Interviewer: What surface does this nanobody cover?

Designer: A patch of helix, strand and loop on a DUF5615 domain-containing protein from Candidatus Woesearchaeota, where isoleucines lie among acidic and basic side chains.

Interviewer: The target's sequence is: MKLLTDENVATSVYNALLEENFDVKDIKAENLNGSSDKKVLDLAIKEKRIIITHDQDFANVLNQKVKHKGIILLRFRIQLPKIIINTLIHILKSKIKDKLENNVTIISEDKIKIHTNI

The starting nanobody is: QVQLVESGGGLVRPGGSLRLSCAASGSTSIIFAMGWYRQAPGKQRELVARISLPGITKYADSVKGRFTISRDNAKNAVYLQMNSLKPEDTAVYYCNALILDGEPEYYWGQGTQVTVSS

A model of the two together, with the target as the first chain:
């Protein structure tokens, strides 16, 4: 499983994923700040990475049937990195990790929805 | 198989207190969120309180300040401390858990009766 943290995801989230030995790239660490959503999506497709982002605009992939390798949409009311890190690590180490690729997954503090997409 | 076992319901005077307990058994999967719903006769089931994996809570407006939810992740258990009980709190209380077992799935307990009466 390969991951890509979008620019709006805190660097501490990216670092925590690295510390847990995930294959993760970060838009900021790749010197790609200011990249459009399309550029982020194209990179993720090229490298077969699941995008992690706060950006609601990635939800439009479901309505427009845009190609992707997986998207995790973070919808936390309290966007504290510690809460996001704890939640993400548990999900990524759970049996549902096998459902994340090629799907759009919406995560909040107490809810998770997996939307199957082509 | 996951089973949610509730306890602590009963008959209590107005102004009294009860503590509900619910434990999940038969699962080694991550319990993403746990909570309590209630249903009074002739009414729809409604949220009372939920608690997330990192401990973030939400409450129905009608119970704020009177009810407190907590969880014990080591025991896979959730608790509802109900203080200052009113006749309108009379309902069947259902434990609910969102468990990440291959897919995110909601599990429900059988319910425990709470009756607040003179």

How should I read the results?

Designer: Structures and binding effects alike are computed, not measured, and may be mistaken. Numbering runs sequentially along each chain, not by an antibody scheme. All mutations are in the binder, whose binding loops are CDR1, CDR2 and CDR3.

Interviewer: What does Phe32→Glu/Ser52→Arg do?

Designer: Phe32 in CDR1 nestles against target Thr87, Ile91 and the stretch from Glu109 to Ile112, while Ser52 in CDR2 meets target Glu109 and Asp110. The mutant is predicted to bind far more weakly. It has no reliable bound pose, but burying glutamate beside acidic residues is probably costly, and arginine may not fit.

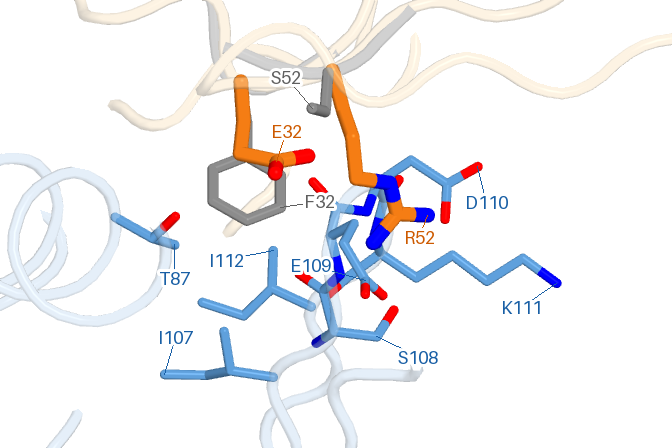
Phe32→Glu/Ser52→Arg overlaid on the earlier pose near target Thr87, Glu109 and Asp110, with old side chains gray, new ones orange and target residues blue. Here and below, any dashes link polar atoms that lie close in one sampled model; the text counts only contacts that most of the models share.

Interviewer: And Leu53→Ser/Asp101→Arg?

Designer: Leu53 in CDR2 rests on target His90, and Asp101 in CDR3 grazes target Lys95 and Ile96. The pair is expected to hurt badly. Serine may leave the histidine uncovered, and arginine could repel the lysine.

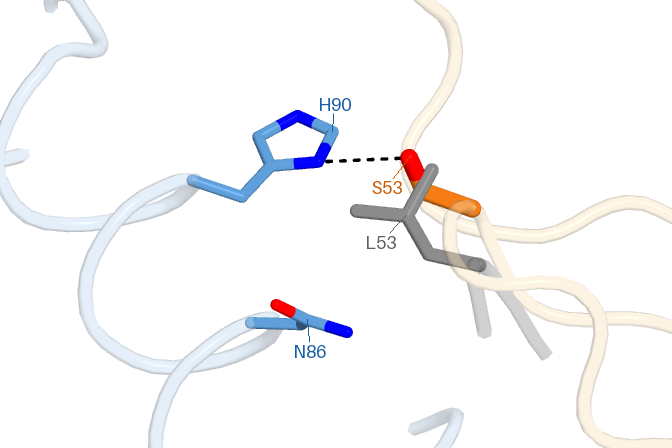
Leu53→Ser beside target Asn86 and His90.

Interviewer: What about Ile30→Tyr/Leu100→His?

Designer: Ile30 in CDR1 lies against target His90 and Ser94, and Leu100 in CDR3 against target Ile96. This is predicted to destabilize the complex greatly. Both mutations replace aliphatic side chains with more polar rings, which may fit this helical surface poorly.

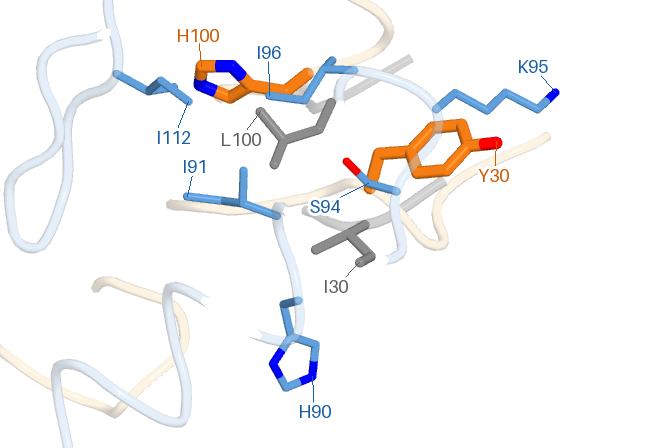
Ile30→Tyr/Leu100→His overlaid on the earlier pose near target His90, Ser94 and Ile96.

Interviewer: How does Ser52→Gly/Pro104→Phe fare?

Designer: Ser52 adjoins the target's acidic loop at Glu109 and Asp110, and Pro104 in CDR3 sits on target strand residues Ile112 and Ile114. The pair is predicted to diminish binding sharply. Adding a glycine and removing a proline could loosen both binder loops.

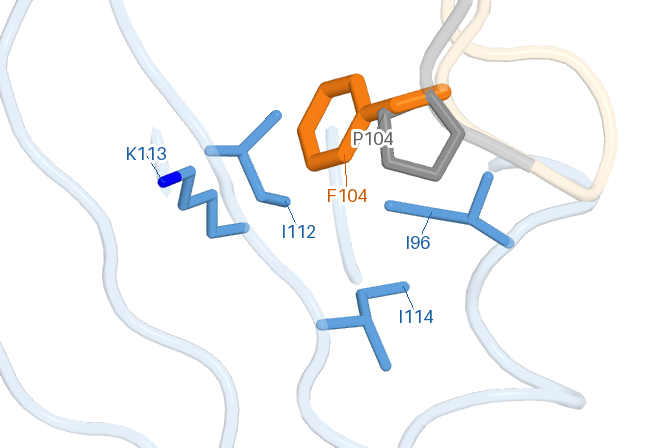
Pro104→Phe overlaid on the earlier pose near target Ile112 and Ile114.

Interviewer: What happens with Phe32→Gln/Leu53→Tyr?

Designer: Phe32 reaches target Ile91 and Ile112, and Leu53 covers target His90. The change is predicted to be very harmful. Glutamine is neutral, yet probably too polar to replace a phenyl ring among isoleucines, and tyrosine may crowd the histidine.

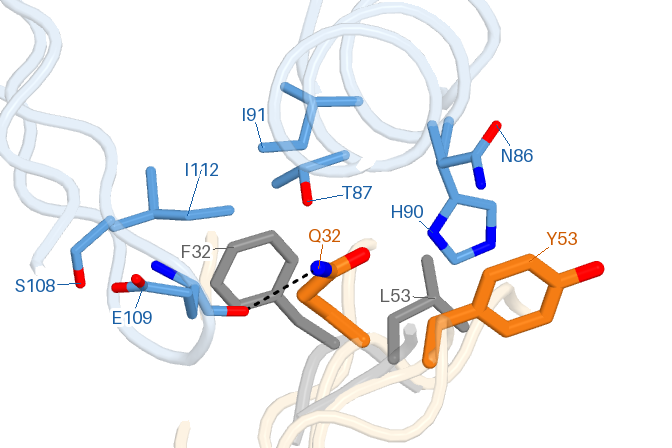
Phe32→Gln/Leu53→Tyr with target His90, Ile91 and Ile112.

Interviewer: And Phe32→Tyr/Leu100→Arg?

Designer: Both original residues touch target isoleucines, Phe32 at Ile91 and Ile112, and Leu100 at Ile96. This mutant is predicted to bind much more weakly. Tyrosine keeps the ring, though its hydroxyl may lack room. Arginine's charge on a greasy surface could equally be responsible.

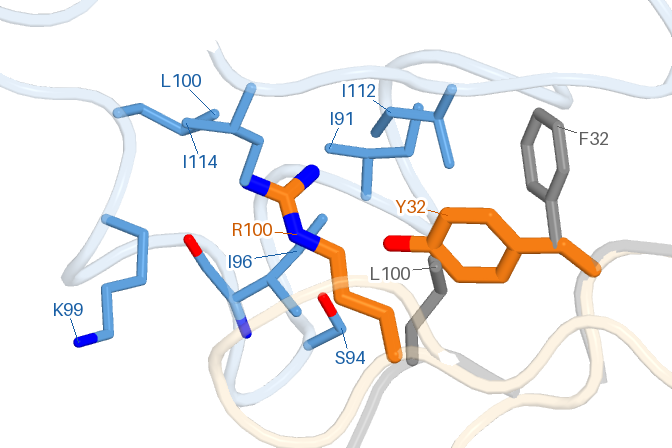
Phe32→Tyr/Leu100→Arg overlaid on the earlier pose near target Ile91, Ile96 and Ile112.

Interviewer: What of Phe32→Gln/Asp101→Ile?

Designer: Phe32 spans the target's helix and acidic loop, whereas Asp101 only skims target Lys95 and Ile96. These mutations are expected to hurt severely. Losing the well-packed ring seems the likelier cause, although glutamine never appears alone.

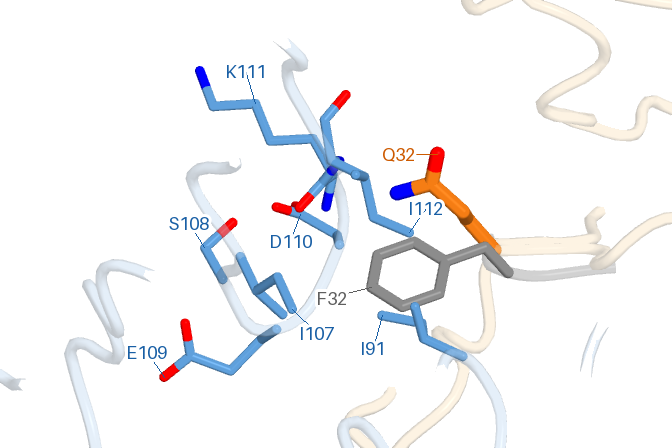
Phe32→Gln among target Ile91, Glu109, Asp110 and Ile112.

Interviewer: What does Arg50→Asn/Leu98→Phe do?

Designer: Arg50 in CDR2 forms a salt bridge with target Asp110, and Leu98 in CDR3 leans on target Lys111 and Ile112. The pair is predicted to destabilize the complex heavily. Short, neutral asparagine cannot keep a salt bridge, and phenylalanine may be too bulky.

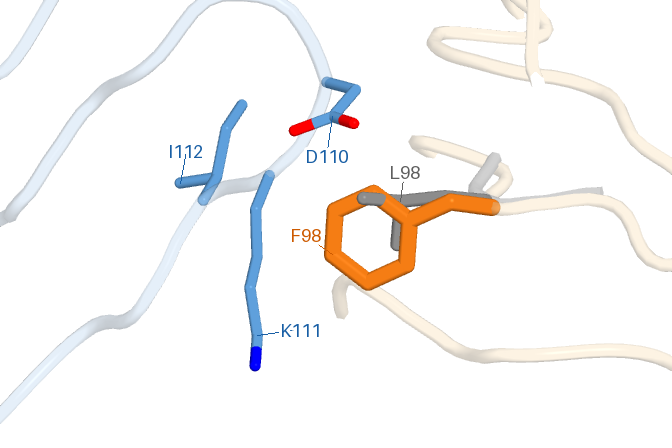
Leu98→Phe beside target Asp110, Lys111 and Ile112.

Interviewer: How about Leu98→Lys/Gly102→Phe?

Designer: Leu98 contacts target Lys111 and Ile112, while Gly102 in CDR3 brushes target Lys95, Ile96 and Lys99. This is predicted to diminish binding greatly. The new lysine may repel target Lys111, and a large ring replacing glycine could distort the loop.

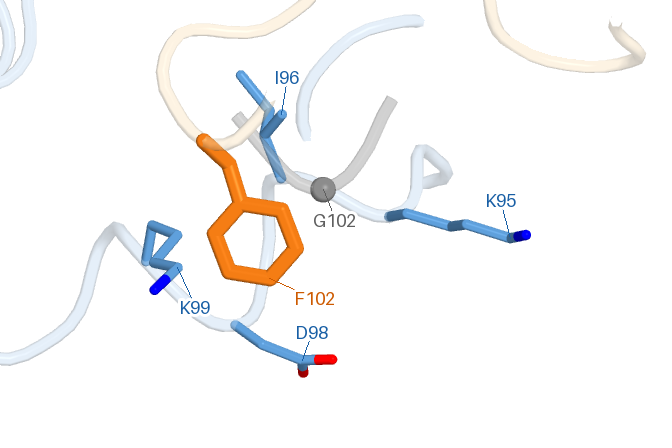
Gly102→Phe overlaid on the earlier pose near target Lys95, Ile96 and Lys99.

Interviewer: And Pro54→Glu/Leu100→Ser?

Designer: Pro54 in CDR2 lightly touches target Ile83, Asn86 and Thr87, and Leu100 covers target Ile96. The combination is predicted to be highly harmful. Serine presumably gives up hydrophobic contact, while CDR2 may lose shape without its proline.

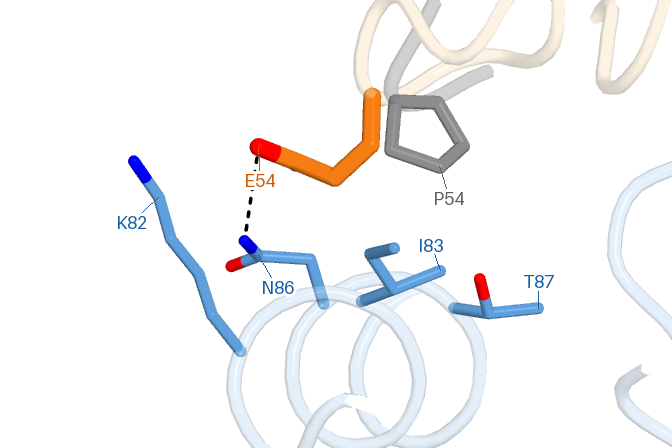
Pro54→Glu near target Ile83, Asn86 and Thr87.

Interviewer: What happens with Ser52→Thr/Glu103→Phe?

Designer: Ser52 meets target Glu109 and Asp110, and Glu103 in CDR3 lies along target Lys99. The pair is predicted to be harmless but brings no clear gain, so the starting nanobody remains the best design so far. Unlike the preceding mutants, none of which can be placed reliably on the target, this one has contacts to interpret. Threonine keeps serine's partners, phenylalanine touches target Lys99, Ile114 and Thr116, and binder Lys58 is no longer close to the like-charged target Lys111. The added packing may just offset losing an acid beside a lysine.

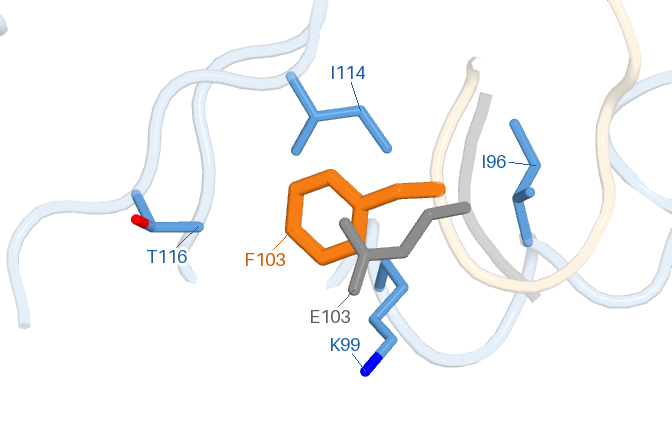
Glu103→Phe with target Lys99, Ile114 and Thr116.

Interviewer: What about Phe32→Leu/Leu98→Arg?

Designer: Phe32 and Leu98 both press against target Lys111 and Ile112. The mutant is predicted to bind far more weakly, and its placement is uncertain. Leucine may underfill the ring's space, and arginine would bring positive charge up to the target's lysine.

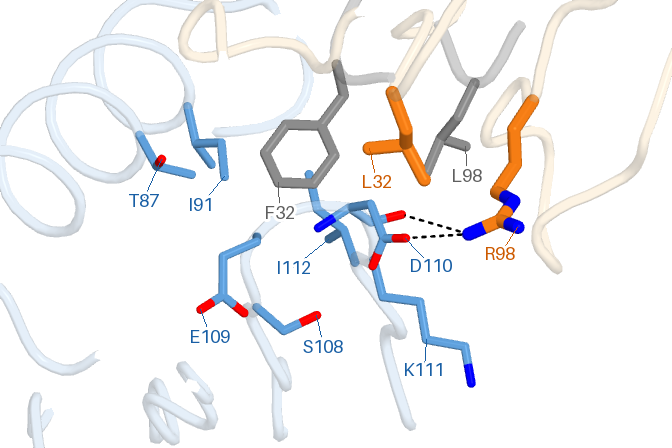
Phe32→Leu/Leu98→Arg among target Ile91, Lys111 and Ile112.

Interviewer: How does Ile56→Arg/Leu98→Trp fare?

Designer: Ile56 in CDR2 touches target Ile83 and Glu109, and Leu98 touches target Lys111 and Ile112. This is expected to hurt a great deal. No dependable pose emerges, but both replacements are larger, so crowding is plausible.

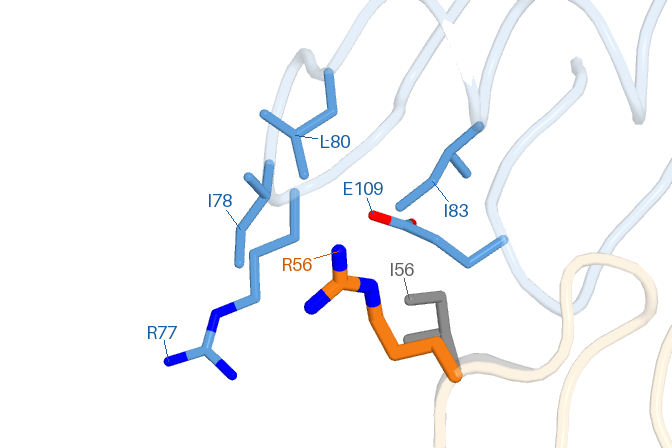
Ile56→Arg near target Arg77, Ile83 and Glu109.

Interviewer: And Ile30→Tyr/Leu53→Arg?

Designer: Ile30 and Leu53 share target His90, with Ile30 also reaching target Ser94. The pair is predicted to destabilize the complex severely, leaving its geometry unclear. The histidine seems to prefer compact aliphatic neighbors.

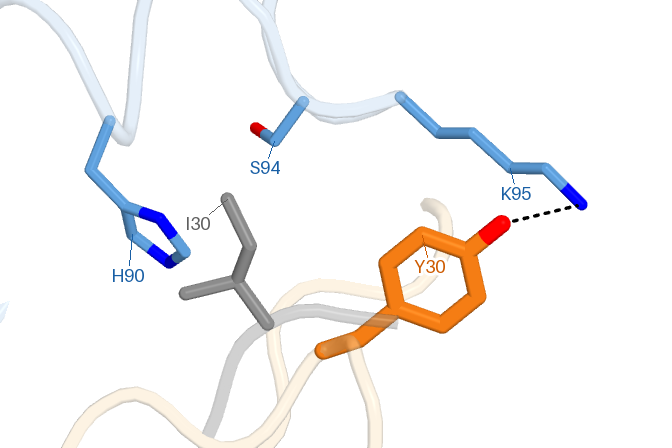
Ile30→Tyr beside target His90, Ser94 and Lys95.

Interviewer: What of Ile31→Val/Ile56→Val?

Designer: Ile31 in CDR1 has no lasting target contact, while Ile56 rests on target Ile83 and Glu109. This mutant is predicted to bind more tightly and becomes the best design so far. Val56 keeps the same partners, and Val31 still has no steady one. Binder Lys58 is no longer near target Lys111, but that also happens with Ser52→Thr/Glu103→Phe without benefit. The contacts don't explain the gain.

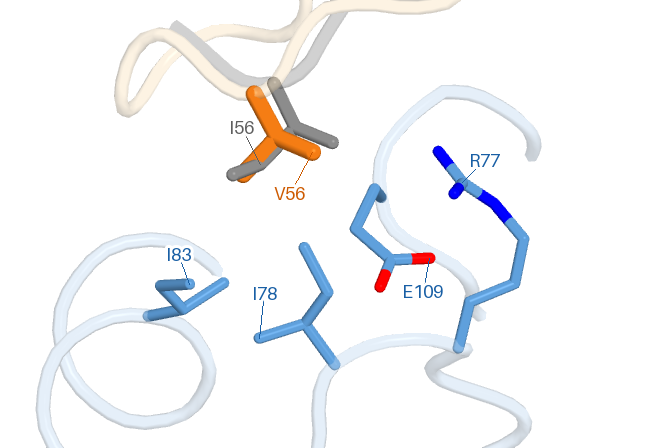
Ile56→Val near target Arg77, Ile83 and Glu109.

Interviewer: On that background, what does Leu53→Ile/Lys58→Arg do?

Designer: Leu53 sits on target His90, and Lys58 in CDR2 now just grazes target Arg77. The pair is predicted to boost binding and is carried forward. Ile53 keeps the histidine contact. Arg58 forms a salt bridge with target Asp110 and lies against target Arg77 despite their like charges, as flat guanidinium groups can. Binder Leu100 also gains contact with target Ile91 and Ser94. The salt bridge and extra packing probably contribute, though neither mutation can be credited alone.

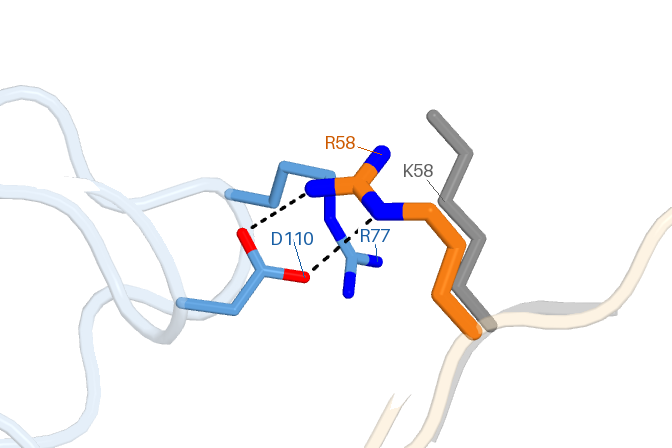
Lys58→Arg with target Arg77 and Asp110.

Interviewer: And adding Thr28→Asp/Gly102→Glu?

Designer: Thr28 in CDR1 scarcely reaches target Lys95, and Gly102 skims target Lys95, Ile96 and Lys99. Against the best design so far, the pair is predicted to be helpful, and both are kept. Asp28 forms a salt bridge with target Lys95, which also gains a hydrogen bond with binder Ser29. Glu102 makes only the same glancing contacts as glycine. Negative charge likely suits this lysine-bearing edge, though each mutation's share is unknown.

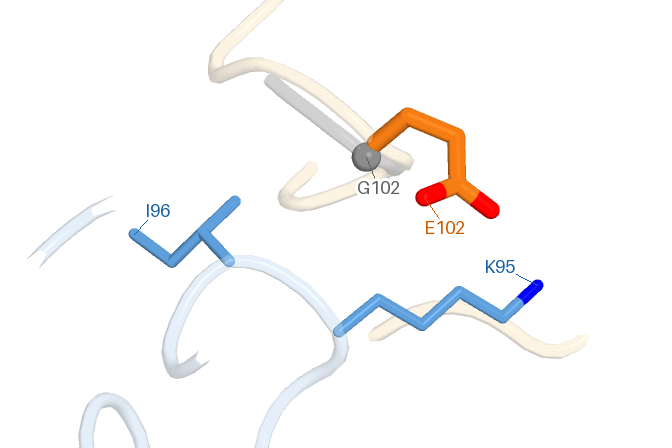
Gly102→Glu beside target Lys95 and Ile96.

Interviewer: Which design is best overall?

Designer: The one carrying Thr28→Asp/Ile31→Val/Leu53→Ile/Ile56→Val/Lys58→Arg/Gly102→Glu. It is predicted to bind far more tightly than the start, with a confidently modelled interface. Its sequence is: QVQLVESGGGLVRPGGSLRLSCAASGSDSIVFAMGWYRQAPGKQRELVARISIPGVTRYADSVKGRFTISRDNAKNAVYLQMNSLKPEDTAVYYCNALILDEEPEYYWGQGTQVTVSS

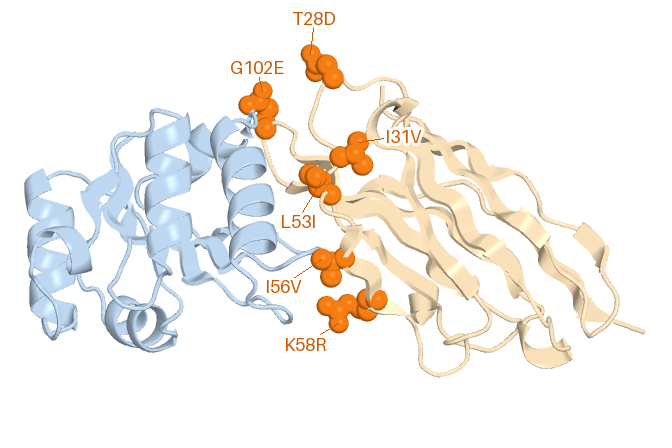
The whole final complex, with the target pale blue, the binder pale orange and side chains that differ from the start as orange spheres.

Interviewer: So what does this target want from a binder?

Designer: The predictions favor a snug hydrophobic center, although paired mutations leave each position's role an inference. On the binder, that means phenylalanine at 32, aliphatic side chains at 30 and 53 around target His90, leucine at 98 against target Lys111, and Leu100 and Pro104 over the target's isoleucines. Small side chains suit binder positions 52 and 56: serine or threonine at the former, valine at the latter.

Around that center they favor complementary charges, with binder arginines at 50 and 58 for target Asp110, and acids at 28, 102 and 103 toward target Lys95 and Lys99, though 103 also tolerates phenylalanine. They disfavor putting charged, polar or bulkier side chains in place of the central hydrophobic ones, and lean toward conservative changes there, with new salt bridges at the rim.